# Antibody Fv variants against Frog virus 3 sulfhydryl oxidase 088R

Target, the ERV/ALR domain of putative FAD-linked sulfhydryl oxidase 088R: GPFGPSGFGPSMWFTMHSGAAERAIRGGYLTENEKAAWESWLRNLWVCIPCESCRRHYMGIVNAVDFGSVNTGDKVFRLTVDIHNMVNARLNKPHVTLQKAICIY

Starting Fv: VH: EVQLVQSGAEVKKPGESLKISCKGSGYSSNNYDVGWVRQMPGKGLEWMGDIDLGDSRITYSEKFKVQVTISADKSISTAYLQWSSLKASDTAMYYCARDDDNPFSDLLFALAYWGQGTLVTVSS VL: DIVMTQTPLSLSVTPGQPASISCRSSQSLTYEYIRPFLHWYLQKPGQSPQLLIYKASNRASGVPDRFSGSGSGTDFTLKISRVEAEDVGVYYCSQYYYEPYTFGQGTKVEIK

Co-folded model of the target and the binder:
């Protein structure tokens, strides 16, 4: 369907990775407001996933994230790649390497 | 109090069909996975597949994909495991298990709740 | 398929003594910022399996604090600081990272 097997379509992955990549380029530590915003956004993206099993899968992944350690834009970007790779692993899709993610996103 | 109650033990002959059940209770929604796990006599645990009761999406282990059918009746919170033609090698204990129904639970992707098991014996 | 290898397969322990069970996966189960979906189950004689430890190190509800889990990557350990008679059974590690989800062979723990 239009959202793909993960419940997210290519556009949603692109948005997630591109936003994180831009923040990584700016450098420095995330402010407390930025940390909270990234955490809240990632934890609540399930509302945008139409497939029930896909929603539960995503929720399981994000509930396992250590958000406390994610305090730079580079770490946010790496986290988004980790989430994407975990989703792809369940679906038996190839991993997106960090190097490839940087080039595409 | 989450409970999974399975149907009773079965003694069957090769070639017969069989459908065993796993009825859940004590939770607030039908939005959870029910997994099936086989334990052959004297052996370890093997995941067979699962069904999401929310949208009836079914995932099978490749080993079991053509051997069994997983299904559910959401209206009575019951998952099923079914054989069209049993073999002697299907003799085993079969468990159903599930994760938490709370979407914010740390126990998603963990088999937190287990049924009591259904012993299936297939012999001539 | 990810192979989960437990050692030892059998363990005979004097009551009150510690026990340690190792679980090794054929692939890394660790992502940098995501806790591993590596779990431990106990199947007591004549009973269904029960969740003991989830995500490598978290005790399930009602599990005594003498049980602890640790590890990352491919190597995980379950420890019982002081084995009691009620701890007898078969311990399984399990991964829920790649389908098919897989279990270790089991470690039978007995009191001697």
């Amino acid at each position: 369907g239009p959202f793909g097997p993960s419940g997210f379509g290519p556009s949603m992955w692109f948005t997630m990775h591109s936003g994180a990549a831009e923040r990584a380029i700016r450098g420095g530590y995330l402010t407390e407001n930025e940390k909270a915003a990234w955490e809240s956004w990632l934890r609540n993206l399930w509302v945008c996933i139409p497939c029930e099993s896909c929603r539960r899968h995503y929720m399981g992944i994000v509930n396992a994230v250590d958000f406390g350690s994610v305090n730079t834009g580079d770490k946010v970007f790496r986290l988004t790649v980790d989430i994407h790779n975990m989703v792809n692993a369940r679906l038996n899709k190839p991993h997106v390497t960090l190097q490839k993610a940087i080039c595409i996103y | 109090e989450v409970q999974l109650v399975q149907s009773g033990a079965e003694v069957k002959k090769p070639g017969e069909s069989l459908k065993i059940s796993c009825k859940g209770s004590g939770y607030s929604s039908n939005n959870y996975d029910v997994g099936w796990v086989r334990q052959m006599p004297g052996k370890g645990l093997e995941w067979m597949g699962d069904i999401d009761l929310g949208d009836s999406r079914i995932t099978y282990s490749e080993k079991f994909k053509v051997q069994v059918t997983i299904s559910a009746d959401k209206s009575i919170s019951t998952a099923y495991l079914q054989w069209s033609s049993l073999k002697a090698s299907d003799t085993a204990m079969y468990y159903c298990a599930r994760d938490d129904d709370n979407p914010f639970s740390d126990l998603l992707f963990a088999l937190a709740y287990w049924g009591q098991g259904t012993l299936v014996t297939v012999s001539s | 398929d990810i192979v989960m290898t437990q050692t030892p397969l059998s363990l005979s322990v004097t009551p009150g003594q510690p026990a340690s069970i190792s679980c090794r996966s054929s692939q890394s189960l660790t992502y940098e910022y995501i806790r591993p979906f590596l779990h431990w189950y106990l199947q007591k004689p004549g009973q269904s399996p029960q969740l003991l430890i989830y995500k490598a190190s978290n005790r399930a509800s009602g599990v005594p604090d003498r049980f602890s889990g640790s590890g990352s990557g491919t190597d995980f350990t379950l420890k019982i600081s002081r084995v009691e008679a009620e701890d007898v059974g078969v311990y399984y590690c399990s991964q829920y990272y790649y389908e098919p989800y897989t279990f270790g062979q089991g470690t039978k723990v007995e009191i001697k």

The site is largely helical. CDR-H3 lies along the target from Arg56 to Asn63, CDR-L1 covers Ala64 and the helical face from Lys75 to Met86, and CDR-L3 reaches Arg90. Numbering is sequential along each chain. Antibody residues are marked VH or VL, and unmarked residues belong to the target.

All structures and binding effects described here come from computational prediction, not experiment. Each variant is built on and compared with the working design, initially the starting Fv.

## Valine in place of VL Tyr31, leucine in place of VL Arg35

Predicted affinity is essentially unchanged, and neither CDR-L1 mutation is kept. Valine retains packing against Asp82 and Met86 but loses Asn85 and the hydrogen bond to His95. Leucine preserves the backbone pairing with Ala64 without arginine's side-chain hydrogen bonds, which suggests these are dispensable.

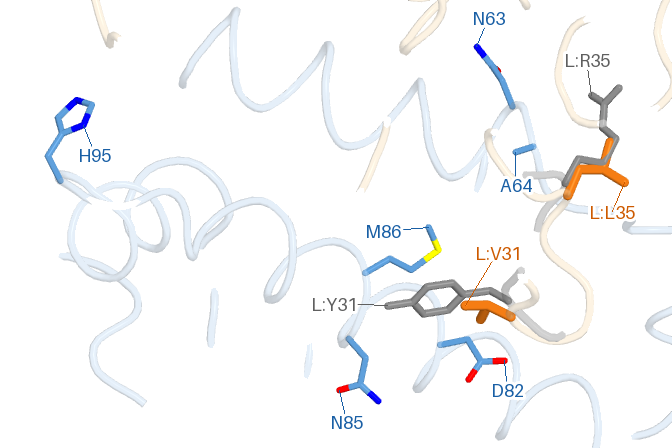
Valine replaces VL Tyr31 and leucine replaces VL Arg35 near Met86 and Ala64, with old side chains gray, new ones orange and target residues blue. Here and below, any dashes link polar atoms that lie close in one sampled model; a bond that most other predictions lack is treated as absent in the text.

## Serine in place of VH Leu108, lysine in place of VL Arg35

The calculation has no clear preference, so the working design stands. In CDR-H3, serine gives up leucine's packing against Arg56, Met59 and Gly60. Lysine keeps the main-chain bond to Ala64, while a new bond from VL Lys55 to the Asn63 backbone may offset the one arginine made.

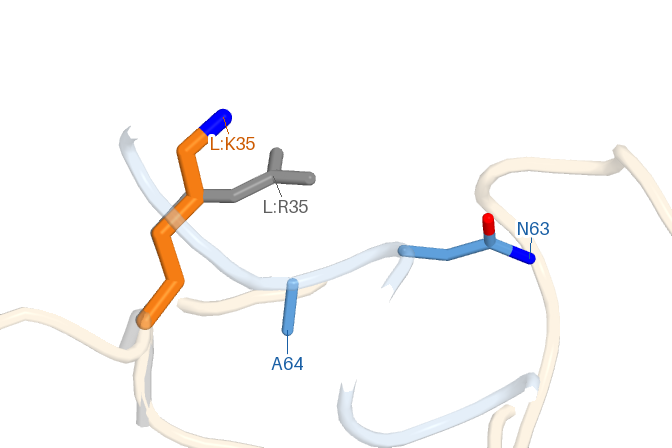
Lysine replaces VL Arg35 beside Asn63 and Ala64.

## Tyrosine in place of VL Glu32

Predicted affinity falls slightly, and the mutation is dropped. This CDR-L1 position keeps its backbone bond to Asp82 but trades a salt bridge with Arg78 for packing. A negative charge appears to suit that arginine better than a ring does.

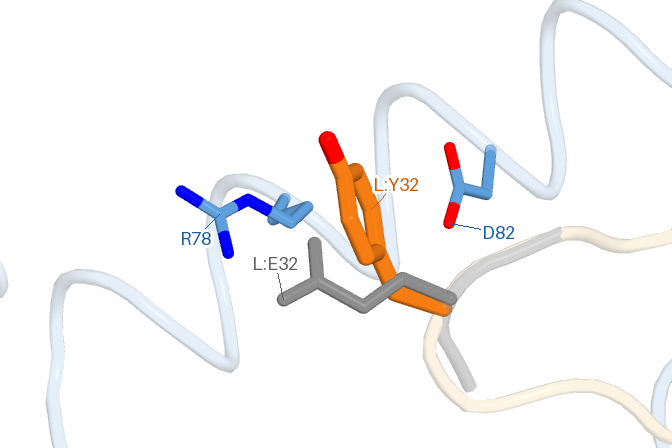
Tyrosine replaces VL Glu32 near Arg78 and Asp82.

## Lysine in place of VH Arg57, aspartate in place of VL Tyr98

This variant is a poorer predicted binder and is set aside. In CDR-H2, where arginine only grazed Ser53, lysine bonds to the Arg90 backbone. In CDR-L3, aspartate loses most of tyrosine's contact with Ala89. That loss may contribute, as may two vanished CDR-H3 bonds to Asn63.

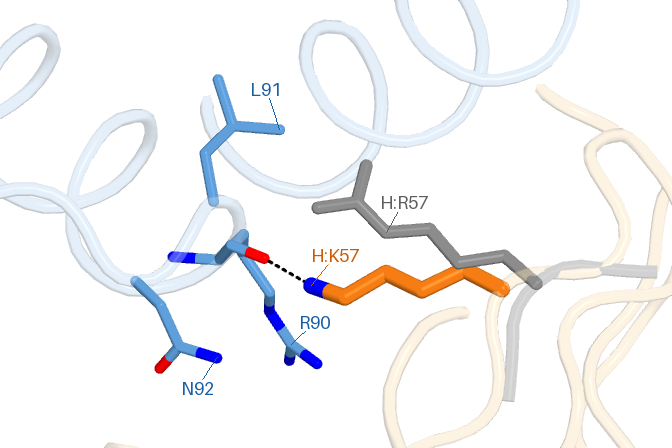
Lysine replaces VH Arg57 near Arg90, with the old binder overlaid on the new pose.

## Lysine in place of VH Asp52, tyrosine in place of VL Phe37

The calculation disfavors this pair, which is not kept. Lysine reverses a CDR-H2 charge but still rests against Ser53. Tyrosine in CDR-L1 retains Ala64 and Met86 and exchanges packing on Gly60 for a hydrogen bond to its backbone. Either the charge reversal or the cost of burying a hydroxyl could be responsible.

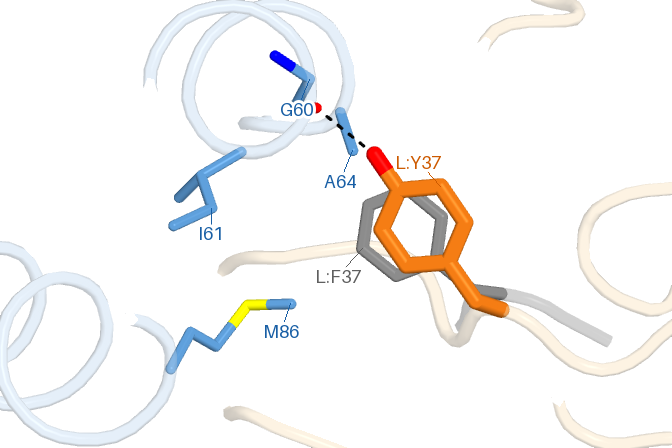
Tyrosine replaces VL Phe37 among Gly60, Ala64 and Met86.

## Methionine in place of both VH Phe104 and VL Lys55

Predicted affinity falls, leaving the working design as it is. The CDR-H3 methionine gains a backbone bond to Asn63 but loses phenylalanine's packing against Met59. The CDR-L2 methionine touches Ala64 as lysine did, so the missing ring is the likelier cause, though neither mutation is tested alone.

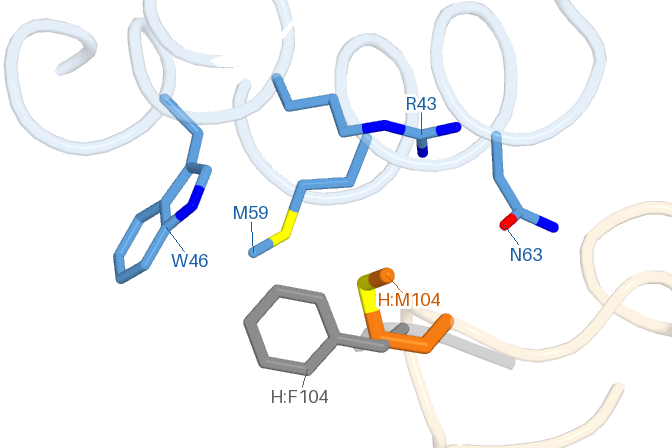
Methionine replaces VH Phe104 near Trp46, Met59 and Asn63.

## Threonine in place of VL Phe37, arginine in place of VL Tyr101

The variant is predicted to bind worse and is discarded. The smaller threonine reaches Met86 but no longer Gly60 or Ala64. In CDR-L3, arginine loses tyrosine's hydrogen bond to Arg90 and finds no stable partner, possibly because the like charges repel.

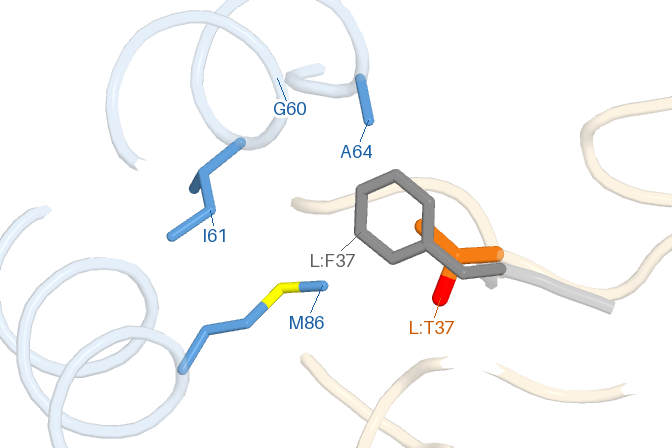
Threonine replaces VL Phe37 near Gly60, Ala64 and Met86.

## Methionine in place of VH Pro103, proline in place of VL Glu99

Predicted affinity rises, and this variant becomes the working design. The original CDR-H3 proline offered only a backbone bond to Asn63. Methionine keeps it and also packs against Trp46, Arg55, Arg56 and Met59, a patch that plausibly suits a long nonpolar side chain. In CDR-L3, the new proline swaps a salt bridge with Arg90 for packing. This comparison alone cannot divide the credit.

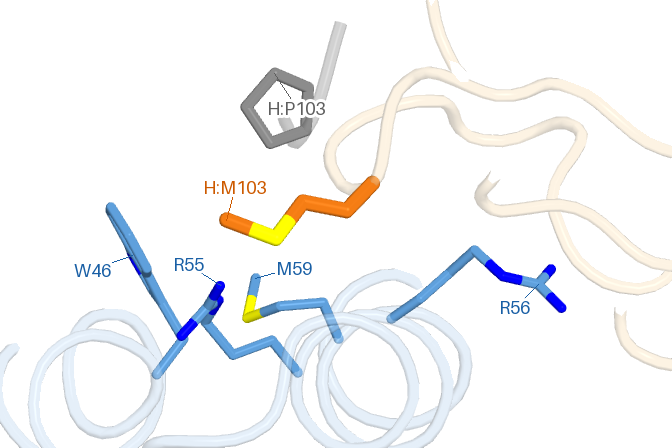
Methionine replaces VH Pro103 beside Trp46, Arg55, Arg56 and Met59.

## Tyrosine in place of VH Asp99, tryptophan in place of VL Tyr33

The result is a poorer predicted binder, and neither mutation carries forward. Tyrosine removes the CDR-H3 salt bridge to Arg56 and makes no lasting contact. In CDR-L1, tryptophan keeps the backbone pairing with Asp66 and most packing, but loses Ser69 and a hydrogen bond to Arg78. The lost salt bridge is a plausible cause.

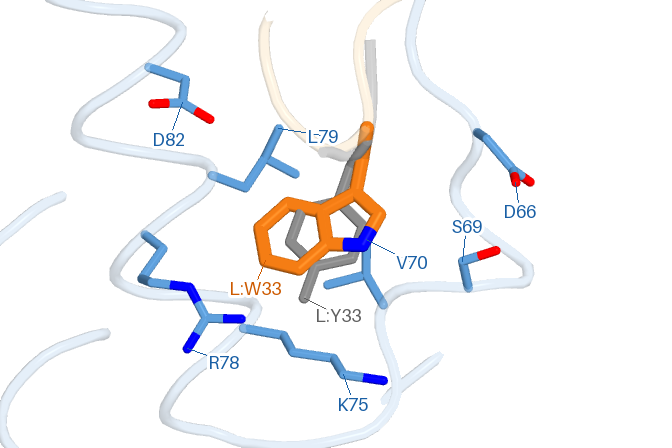
Tryptophan replaces VL Tyr33 near Val70, Lys75, Arg78 and Leu79.

## Glutamate in place of VL Pro99

Predicted affinity rises slightly, and this reversion is kept. Glutamate now lies against Lys93, where proline touched Arg90. Its original salt bridge does not return, so its own contacts leave the gain unexplained. The working design now differs from the start only by VH Met103, which isolates that mutation as beneficial in the prediction.

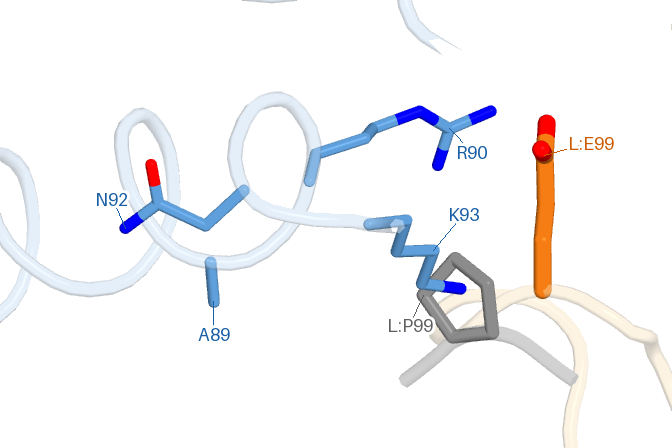
Glutamate replaces VL Pro99 near Arg90 and Lys93.

## Threonine in place of VH Phe109, tryptophan in place of VL Glu32

Predicted affinity falls sharply, and the pair is rejected. The CDR-H3 phenylalanine covered His57, Gly60 and Arg90, whereas threonine only brushes the last two. Tryptophan rests against Arg78 but cannot form glutamate's salt bridge. Losing that bridge cost little with tyrosine, which points toward the missing phenylalanine, although tryptophan's bulk may add a penalty.

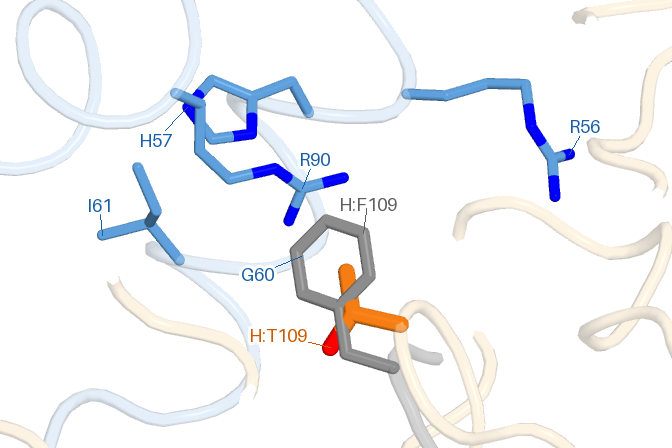
Threonine replaces VH Phe109 near His57, Gly60 and Arg90.

## Threonine in place of VH Asp106

This variant is predicted to bind about equally well and is not adopted. The CDR-H3 aspartate scarcely reaches Asn63 and threonine has no consistent contact, as befits a peripheral position.

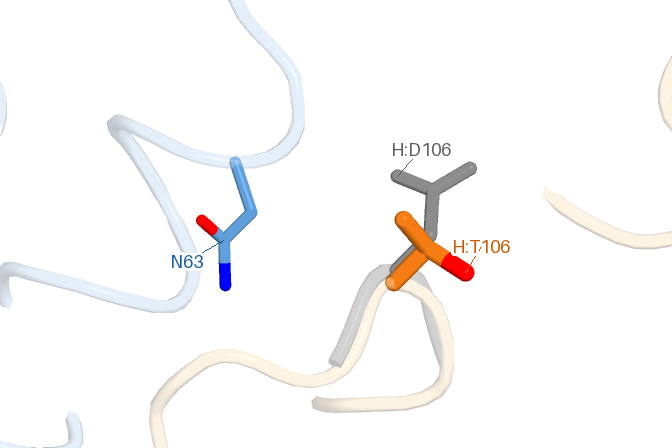
Threonine replaces VH Asp106 near Asn63.

## Serine in place of VH Gly54, phenylalanine in place of VL Tyr33

The calculation slightly favors this pair, and both mutations enter the working design. Serine adds a faint CDR-H2 contact with Ser53 that glycine lacked. Phenylalanine keeps the Asp66 pairing and packing against Val70, Lys75 and Leu79. It loses Ser69 but gains packing on Arg78 and a backbone bond to Asp82. The tyrosine hydroxyl thus seems unnecessary, though either mutation could supply the gain.

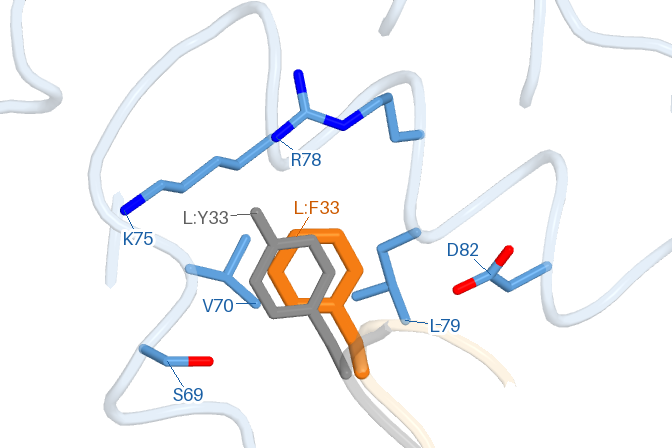
Phenylalanine replaces VL Tyr33 among Val70, Lys75, Arg78 and Leu79.

## Tryptophan in place of VH Asp99, asparagine in place of VH Phe104

With these CDR-H3 mutations the Fv is predicted to bind worse, so both are dropped. Tryptophan forfeits the Arg56 salt bridge for a glancing contact with His57, and the small, polar asparagine loses phenylalanine's packing against Trp46 and Met59. Both losses echo earlier disfavored variants, again without being isolated.

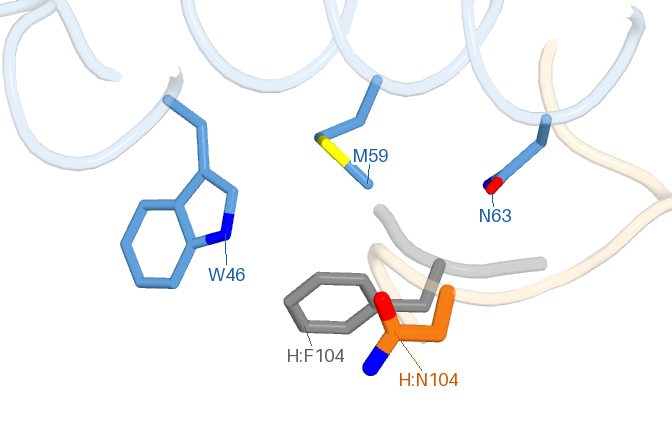
Asparagine replaces VH Phe104 near Trp46, Met59 and Asn63.

## Phenylalanine in place of VH Met103, tryptophan in place of VH Phe109

Predicted affinity holds roughly level, and the working design is retained. The new phenylalanine covers methionine's patch of Trp46, Arg56 and Met59 and also reaches Arg55. Tryptophan preserves the contacts with His57, Gly60 and Arg90. Both positions appear to accept more than one large hydrophobic residue.

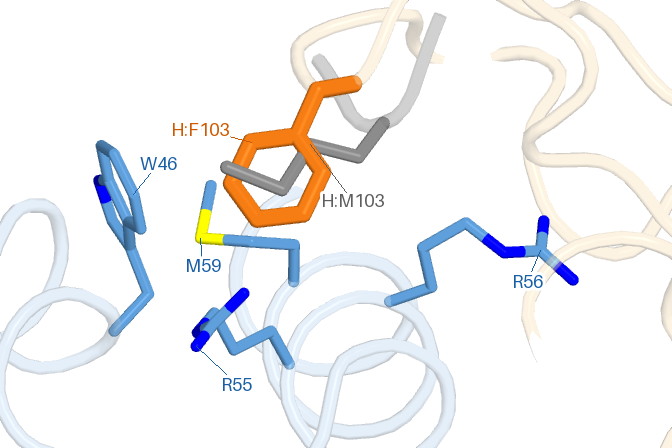
Phenylalanine replaces VH Met103 beside Trp46, Arg55, Arg56 and Met59.

## The final design and the target's preferences

The best design overall carries serine in place of VH Gly54, methionine in place of VH Pro103 and phenylalanine in place of VL Tyr33. It is a far better predicted binder than the start, and its interface is modelled with confidence.

Final Fv: VH: EVQLVQSGAEVKKPGESLKISCKGSGYSSNNYDVGWVRQMPGKGLEWMGDIDLSDSRITYSEKFKVQVTISADKSISTAYLQWSSLKASDTAMYYCARDDDNMFSDLLFALAYWGQGTLVTVSS VL: DIVMTQTPLSLSVTPGQPASISCRSSQSLTYEFIRPFLHWYLQKPGQSPQLLIYKASNRASGVPDRFSGSGSGTDFTLKISRVEAEDVGVYYCSQYYYEPYTFGQGTKVEIK

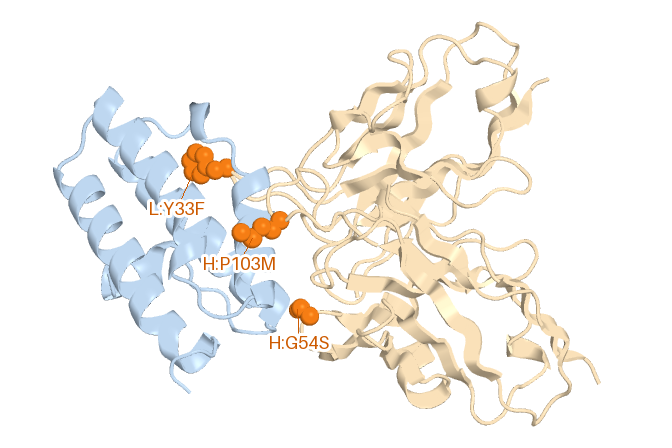
The final complex shows the target in pale blue and the Fv in pale orange, with side chains that differ from the start as orange spheres.

Because most mutations come in pairs, many preferences at single positions remain inferences. In CDR-H3, the predictions favor large hydrophobic side chains: methionine or phenylalanine at VH 103 and phenylalanine at VH 104 over Trp46 and Met59, and an aromatic ring at VH 109 against His57, Gly60 and Arg90. In the light chain, they favor phenylalanine at VL 33 near Val70 and Leu79 and at VL 37 against Ala64 and Met86, with VL Tyr98 and VL Tyr101 meeting Ala89 and Arg90. They also favor acidic partners for two target arginines, VH Asp99 for Arg56 and, more modestly, VL Glu32 for Arg78.

VL 31, VL 35, VH 106 and VH 108 tolerate the replacements tried. The changes to avoid, on these predictions, are small polar residues at VH 104, VH 109, VL 37 or VL 98, and bulky aromatics in place of either salt-bridging acid.